# Fitting antibody loops to a charged helical surface

A helical surface that mixes acidic, basic and aliphatic side chains poses a twofold problem: a binder must cover the nonpolar patches while leaving nearby charges paired or solvated. Here, such a surface belonged to the replication associated protein of *Staphylococcus haemolyticus*, and the binder was an antibody Fv. All structures and binding outcomes were computational predictions, not experimental measurements.

Target sequence: MKSVKEISEELEVSKQTVFNNIKRLNIETVKQDNTSFIKNDVDVEKIIQRVIRNKKKYGFESANVSSEKVKTDNKKKRI

Starting Fv: VH: QVQLQQSGAEVKKPGSSVKVSCKASGGSFSNNAMSWVRQAPGQGLEWMGGIDPLFGTANYAQKFQGRVTITADESTSTAYMELSSLRSEDTAVYYCAQFGVVEPGLSYWGKGTLVTVSS VL: SYVLTQPPSASGTPGQRVAISCSGSNSNSIVTFPHWYQQLPGAAPKLLIYSHSNRASGVPDRFSGSNSGTSASLAISRLQSEDEADYYCAASDLLKGTTVFGGGTKVTVL

Structure prediction before any mutation:
């Protein structure tokens, strides 16, 4: 059993990012002492895998968007 | 169901290179990482490296860093492992294996490719 | 970065229970729980147990897995002659994308 807090700290993402991925996977959490936990270790692994892959995708897209943003920002500044 | 078809056995001389292929069928090639695992005669399983086909990024065991190159061709659903500067101790069966989506672990295995390195 | 340690061998007579340990060196908490693989003589490995205790499809219920802290265990109850094989634990670092196998355990049915 692992907490959302532990996952967020280890992956260096917000708790909300972890919760969003839990919601997308339709995984149930158990709340104890103001802390949300995942009981099933298979679910923990699925959540971690999804968060990591999305973080890599976002980092990849941010780098590409930064390059594209320079080009498209010139278009937007024509306002 | 994912099926992994590996290239045939090879006999190589020391100092040469070998490139083994692994074609996936019956599933999504890009869904999960493809690994290469070798087994020398009478020895255990040794993970060499893997590739995430979605990003084309490869990761290697430290022992093989600098000698192994793993690539993927999504258009043919084929992964490749190239091992350079071959030595007699590289004689082994080389497996490709893919992580499963439903059962997280190496769910699908090729039959193996025997590579024999002899002078 | 991490090592999985297994006993090199284990044995039992038909009908007995055999257990195999898999001990980790504890690197970080994004390393997966161990998976277990069976390799019958002359065959490719196959997934037996995933995420320390879940049986892969088609695996008999006499195979079970457990996890306790830094150690996992594979147990074979009602040992049969066809269980004579090599058994490997493995774990992955999900952030680095690397995998490590244990050294393997040869199970002999006496």
């Amino acid at each position: 059993m692992k907490s959302v807090k532990e996952i967020s700290e280890e992956l260096e993402v917000s708790k909300q990012t972890v919760f969003n991925n839990i919601k997308r996977l339709n995984i149930e959490t158990v709340k104890q002492d103001n802390t949300s936990f995942i009981k099933n270790d298979v679910d923990v692994e699925k959540i971690i895998q999804r968060v990591i892959r999305n973080k890599k995708k976002y980092g990849f897209e941010s780098a590409n968007v930064s390059s594209e943003k320079v080009k498209t920002d010139n278009k937007k500044k024509r306002i | 169901q994912v099926q992994l078809q590996q290239s045939g056995a090879e006999v190589k001389k020391p100092g040469s290179s070998v490139k083994v292929s692994c074609k996936a069928s019956g599933g999504s090639f890009s869904n999960n990482a493809m690994s290469w695992v070798r087994q020398a005669p009478g020895q255990g399983l040794e993970w060499m490296g893997g590739i995430d086909p979605l990003f084309g990024t490869a990761n290697y065991a430290q022992k093989f860093q600098g000698r192994v190159t793993i690539t993927a061709d999504e258009s043919t659903s084929t992964a490749y492992m190239e091992l350079s500067s071959l030595r007699s101790e590289d004689t082994a069966v080389y497996y490709c294996a893919q992580f499963g989506v439903v059962e997280p672990g190496l769910s699908y295995w090729g039959k193996g490719t025997l590579v024999t390195v002899s002078s | 970065s991490y090592v999985l340690t297994q006993p090199p061998s284990a044995s039992g007579t038909p009908g007995q229970r055999v257990a195999i340990s898999c001990s980790g060196s504890n690197s970080n908490s994004i390393v997966t729980f161990p998976h277990w693989y069976q390799q019958l003589p002359g065959a490719a490995p196959k997934l037996l147990i995933y995420s320390h205790s879940n049986r892969a499809s088609g695996v008999p219920d006499r195979f079970s897995g457990s996890n306790s802290g830094t150690s996992a265990s594979l147990a074979i109850s009602r040992l049969q002659s066809e269980d004579e094989a090599d058994y490997y634990c493995a774990a992955s670092d999900l952030l680095k994308g690397t995998t490590v196998f244990g050294g393997g355990t040869k199970v002999t049915v006496l």

Numbering is sequential along each chain rather than by an antibody scheme. Binder residues are labelled heavy or light, and unlabelled residues belong to the target. Each variant was made from the template, the best design up to that point.

## 1. Light F33S and N54S

With light F33S and N54S, the binder was predicted to grip more loosely than the starting design. Light F33 had rested against D41 and formed a backbone hydrogen bond with E45, whereas light N54 only grazed V42. The variant could not be placed reliably. Lost aromatic surface was a plausible cause, although neither mutation was tested alone.

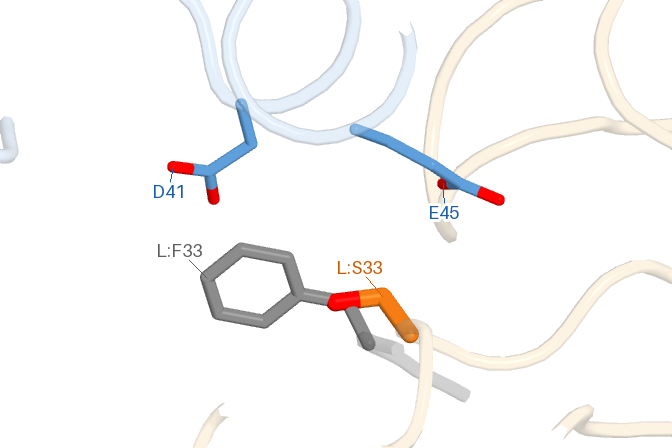
Light F33S near D41 and E45, with the old side chain gray, the new one orange and target residues blue. These views use one predicted model apiece and draw its polar contacts as dashes; only those that persist from model to model count as bonds in the text.

## 2. Heavy P104L and light L94F

For predicted binding, heavy P104L with light L94F was detrimental. The proline had lain against V42, and the original leucine against I48 and Q49. No dependable pose emerged, so crowding by the larger replacements remained a conjecture.

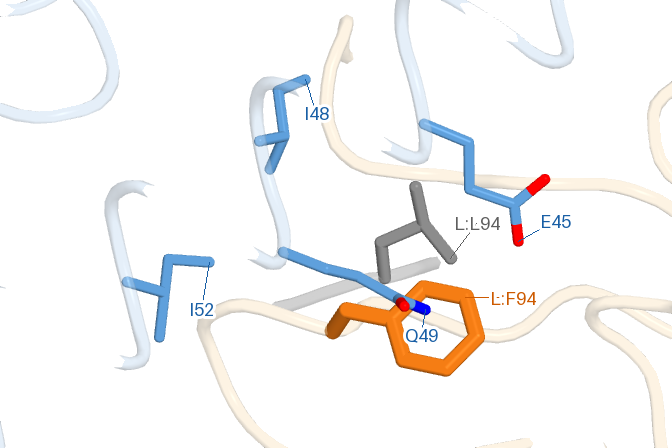
Light L94F beside E45, I48, Q49 and I52.

## 3. Light N54K

In modelled binding, the light N54K variant was impaired. The asparagine had merely brushed V42, and the lysine's position was uncertain, so the contacts did not explain the loss.

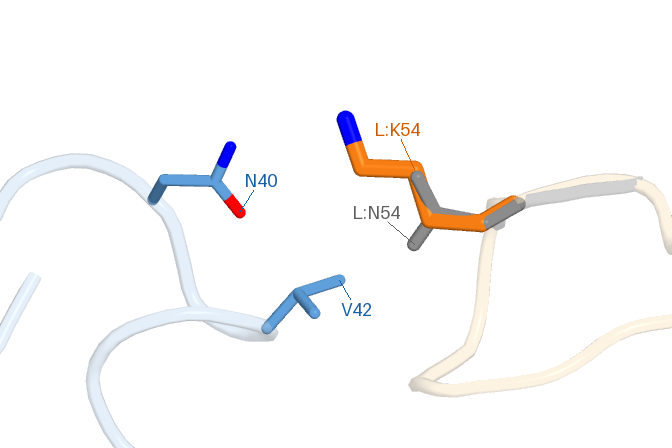
Light N54K overlaid on the template's pose, near N40 and V42.

## 4. Light L94P and L95K

The variant bearing light L94P and L95K was expected to bind more weakly than the template. Light L94 had covered I48 and Q49, with light L95 just reaching I52. No reliable arrangement was found; proline may have distorted the loop, or lysine may have suited the aliphatic patch poorly.

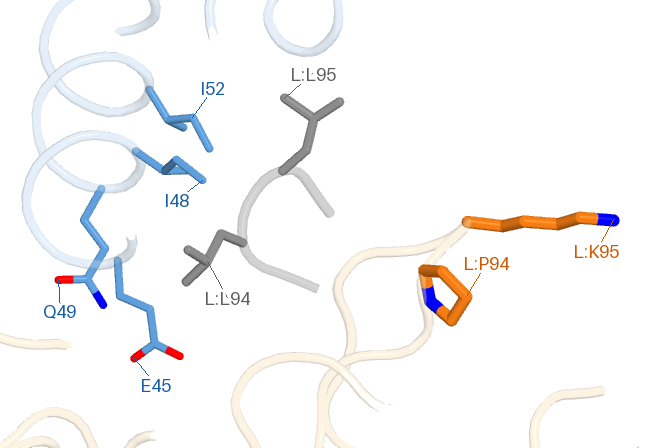
Light L94P and L95K overlaid on the template's pose, with E45, I48, Q49 and I52.

## 5. Heavy F55L and light D93N

Once heavy F55L and light D93N were made, the predicted grip tightened, and this variant replaced the starting design as template. Heavy F55 had contacted K56 and K57, while leucine retained only K56. Light residue 93 had no stable contact before or after, but light N54 now settled against V42. Removing a negative charge may have helped the light chain approach the target's acidic region, though the mutations' contributions were not separated.

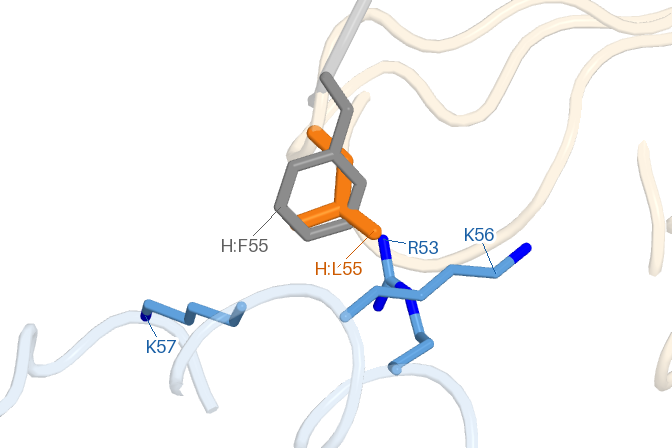
Heavy F55L with R53, K56 and K57.

## 6. Light I30M and S51N

Light I30M with S51N was computed to be strongly detrimental to binding. Light I30 had nestled among K2, I7 and E10, while light S51 touched V42 and hydrogen-bonded to E45. The variant lacked a trustworthy pose. Branched isoleucine and small serine may have fitted better than their longer replacements.

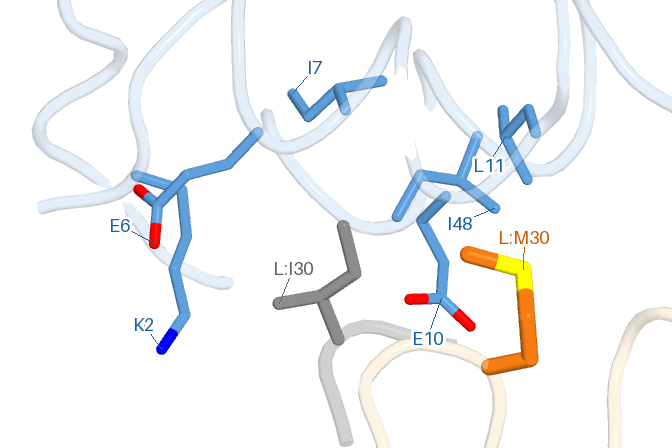
Light I30M overlaid on the template's pose, near K2, E6, I7 and E10.

## 7. Heavy P104R and light H35K

Predicted binding was impaired by heavy P104R with light H35K. Heavy P104 had lain against E45 and K46, and light H35 had skimmed E45. Although either new cation might have paired with that glutamate, no reliable complex resulted. Repulsion from K46 or loss of proline's rigidity may have outweighed any attraction.

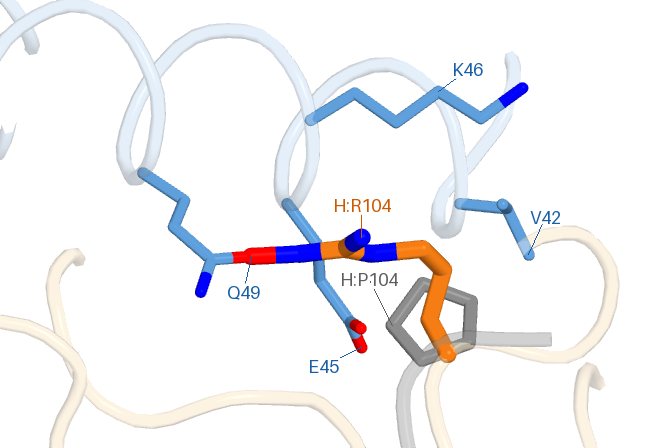
Heavy P104R with V42, E45, K46 and Q49.

## 8. Light I30R and H52N

Weaker binding was expected of the variant carrying light I30R and H52N. Arginine kept isoleucine's contacts with K2 and E10, adding a salt bridge to E6 and a backbone hydrogen bond with E10. Light N52 hydrogen-bonded to D41, where the template's histidine had no lasting contact, and light V31 reached E10. However, the I7 contact disappeared and arginine sat near the like charge of K2, costs that may have exceeded these gains.

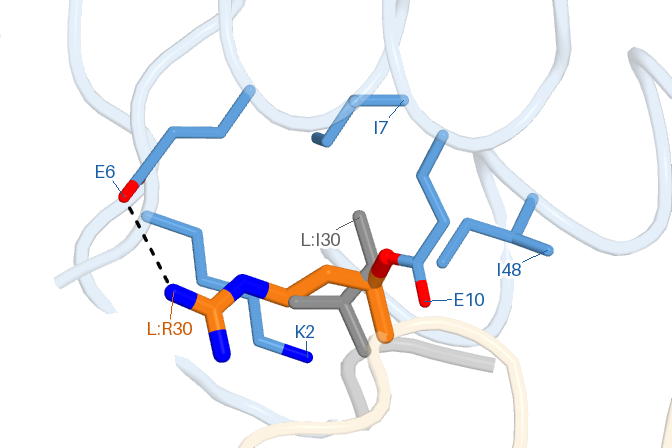
Light I30R among K2, E6, I7, E10 and I48.

## 9. Heavy L55E and light F33K

After heavy L55E and light F33K, the modelled grip was far looser. Heavy L55 had leaned on K56, and light F33 had covered V44, E45 and I48. The variant could not be positioned with confidence. Both mutations put charges at packing positions, where shedding water would probably be costly.

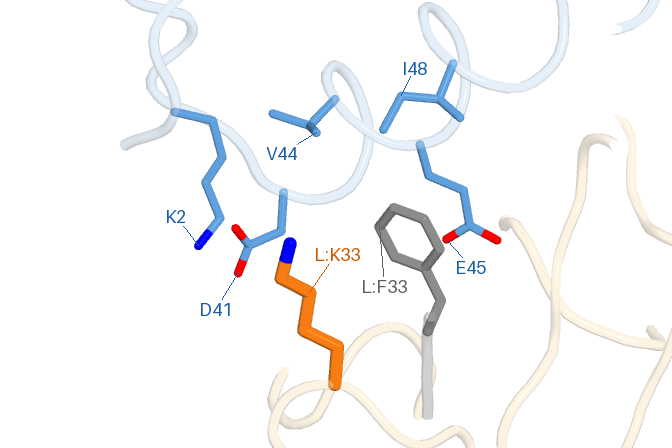
Light F33K overlaid on the template's pose, near D41, V44, E45 and I48.

## 10. Light P34K and L95V

For predicted binding, light P34K with L95V was highly beneficial, and both entered the template. Neither proline nor lysine at light 34 touched the target consistently, and valine preserved leucine's contact with I52. The contacts therefore left the gain unexplained, although altered loop shape or longer-range attraction to the acidic region was conceivable.

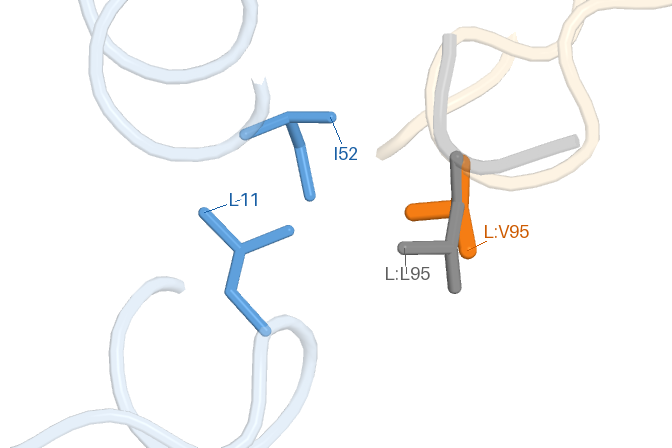
Light L95V beside L11 and I52.

## 11. Heavy S30M and light S51N

In computed binding, the variant with heavy S30M and light S51N was severely impaired. Heavy residue 30 kept its backbone hydrogen bond with R53. Light N51 retained serine's contacts with D41, V42 and E45 and added a hydrogen bond to the D41 backbone, so no lost contact accounted for the decline. Light S51N had now appeared in two large losses, which cast suspicion on it without isolating it.

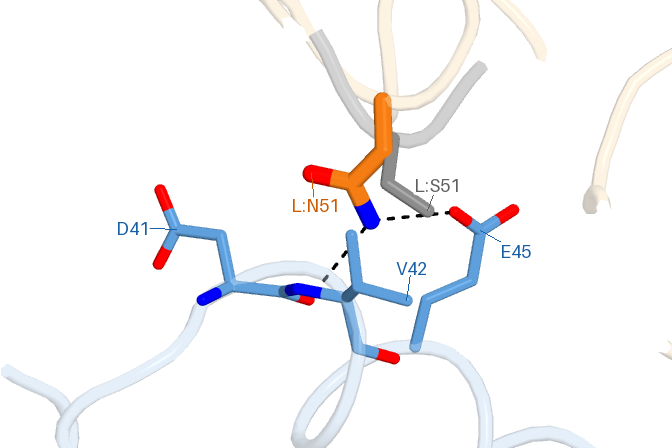
Light S51N with D41, V42 and E45.

## 12. Heavy L54D and P104R

The variant combining heavy L54D and P104R was expected to bind much more weakly. Heavy L54 had rested on R53, and heavy P104 had spanned V42, E45 and K46. Despite the opposite charges available nearby, no credible pose formed, suggesting that charge pairing did not readily replace nonpolar packing.

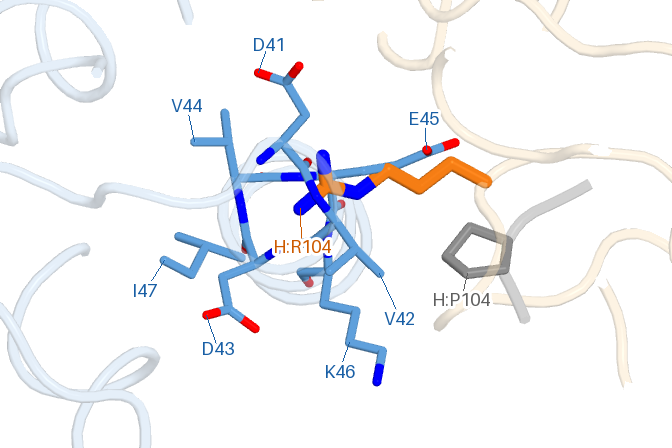
Heavy P104R overlaid on the template's pose, near V42, E45 and K46.

## 13. Heavy L54W

With heavy L54W alone, the binder was predicted to grip more tightly, and it became the template. Whereas leucine had contacted only R53, tryptophan extended across R53, K57 and Y58 and made a backbone hydrogen bond with K57. Elsewhere, light L94 reached E45, and light V95 gained a backbone hydrogen bond with K56. The broad indole probably suited this patch because aromatic faces associate well with long cationic side chains and other rings.

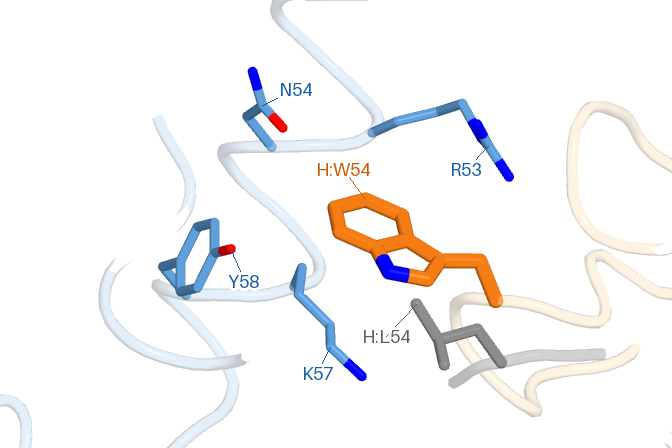
Heavy L54W with R53, N54, K57 and Y58 of the target.

## 14. Heavy N32H and W54T

Together, heavy N32H and W54T were detrimental to modelled binding. Histidine lost asparagine's hydrogen bond to Q49 and found no steady partner. Threonine hydrogen-bonded to R53 but relinquished K57 and Y58, while light V95 lost hold of I52 and K56. The new polar bond apparently could not offset these losses.

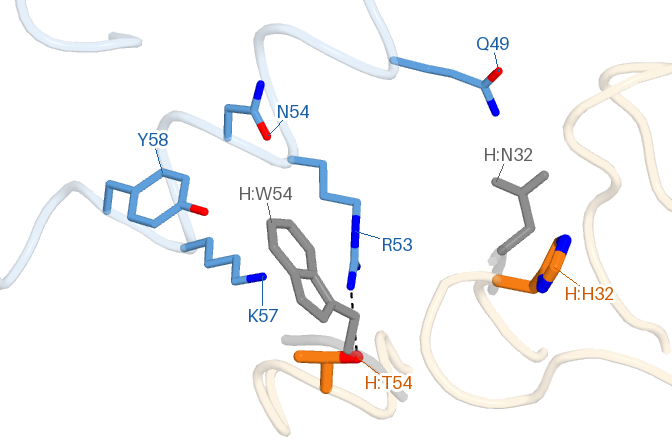
Heavy W54T and N32H with Q49, R53, K57 and Y58.

## 15. Heavy N32L

Predicted binding was essentially unchanged by heavy N32L, and the template was retained. Leucine exchanged the hydrogen bond to Q49 for packing against Q49 and R53, seemingly an even trade.

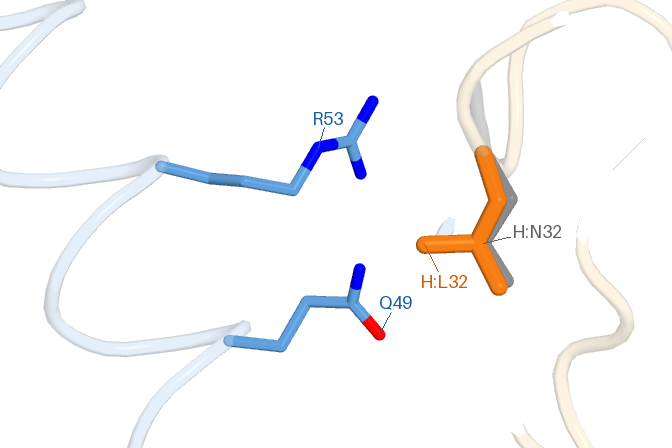
Heavy N32L beside Q49 and R53.

## The resulting design and the target's preferences

The best design was variant 13, predicted to bind far better than the start. It carried heavy L54W and F55L with light P34K, D93N and L95V.

Final Fv: VH: QVQLQQSGAEVKKPGSSVKVSCKASGGSFSNNAMSWVRQAPGQGLEWMGGIDPWLGTANYAQKFQGRVTITADESTSTAYMELSSLRSEDTAVYYCAQFGVVEPGLSYWGKGTLVTVSS VL: SYVLTQPPSASGTPGQRVAISCSGSNSNSIVTFKHWYQQLPGAAPKLLIYSHSNRASGVPDRFSGSNSGTSASLAISRLQSEDEADYYCAASNLVKGTTVFGGGTKVTVL

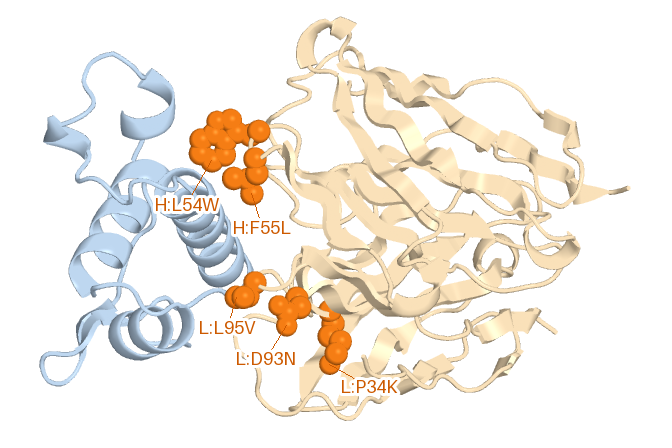
The final complex, with the target pale blue, the binder pale orange and side chains differing from the start as orange spheres.

At the basic end of the site, the predictions favored a broad aromatic at heavy 54, the only gain traced to a single mutation. Heavy L55 lay alongside on K56 and K57, while R53 was held by a salt bridge from heavy D52 and backbone hydrogen bonds with heavy S30 and heavy N31. Heavy 32 could engage Q49 through either asparagine or leucine.

Across the acidic and aliphatic region, they favored retaining nonpolar side chains: isoleucine at light 30 against I7, phenylalanine at light 33 and leucine at light 94 around I48, and proline at heavy 104 over V42, E45 and K46. A small hydrogen-bonding serine at light 51 appeared to suit E45. Light P34K with L95V, and heavy F55L with light D93N, were supported only as pairs.

The predictions disfavored lysine at light 54 and, on the evidence of paired mutations, asparagine at light 51 and charges at the packing positions, even where an opposite charge lay nearby.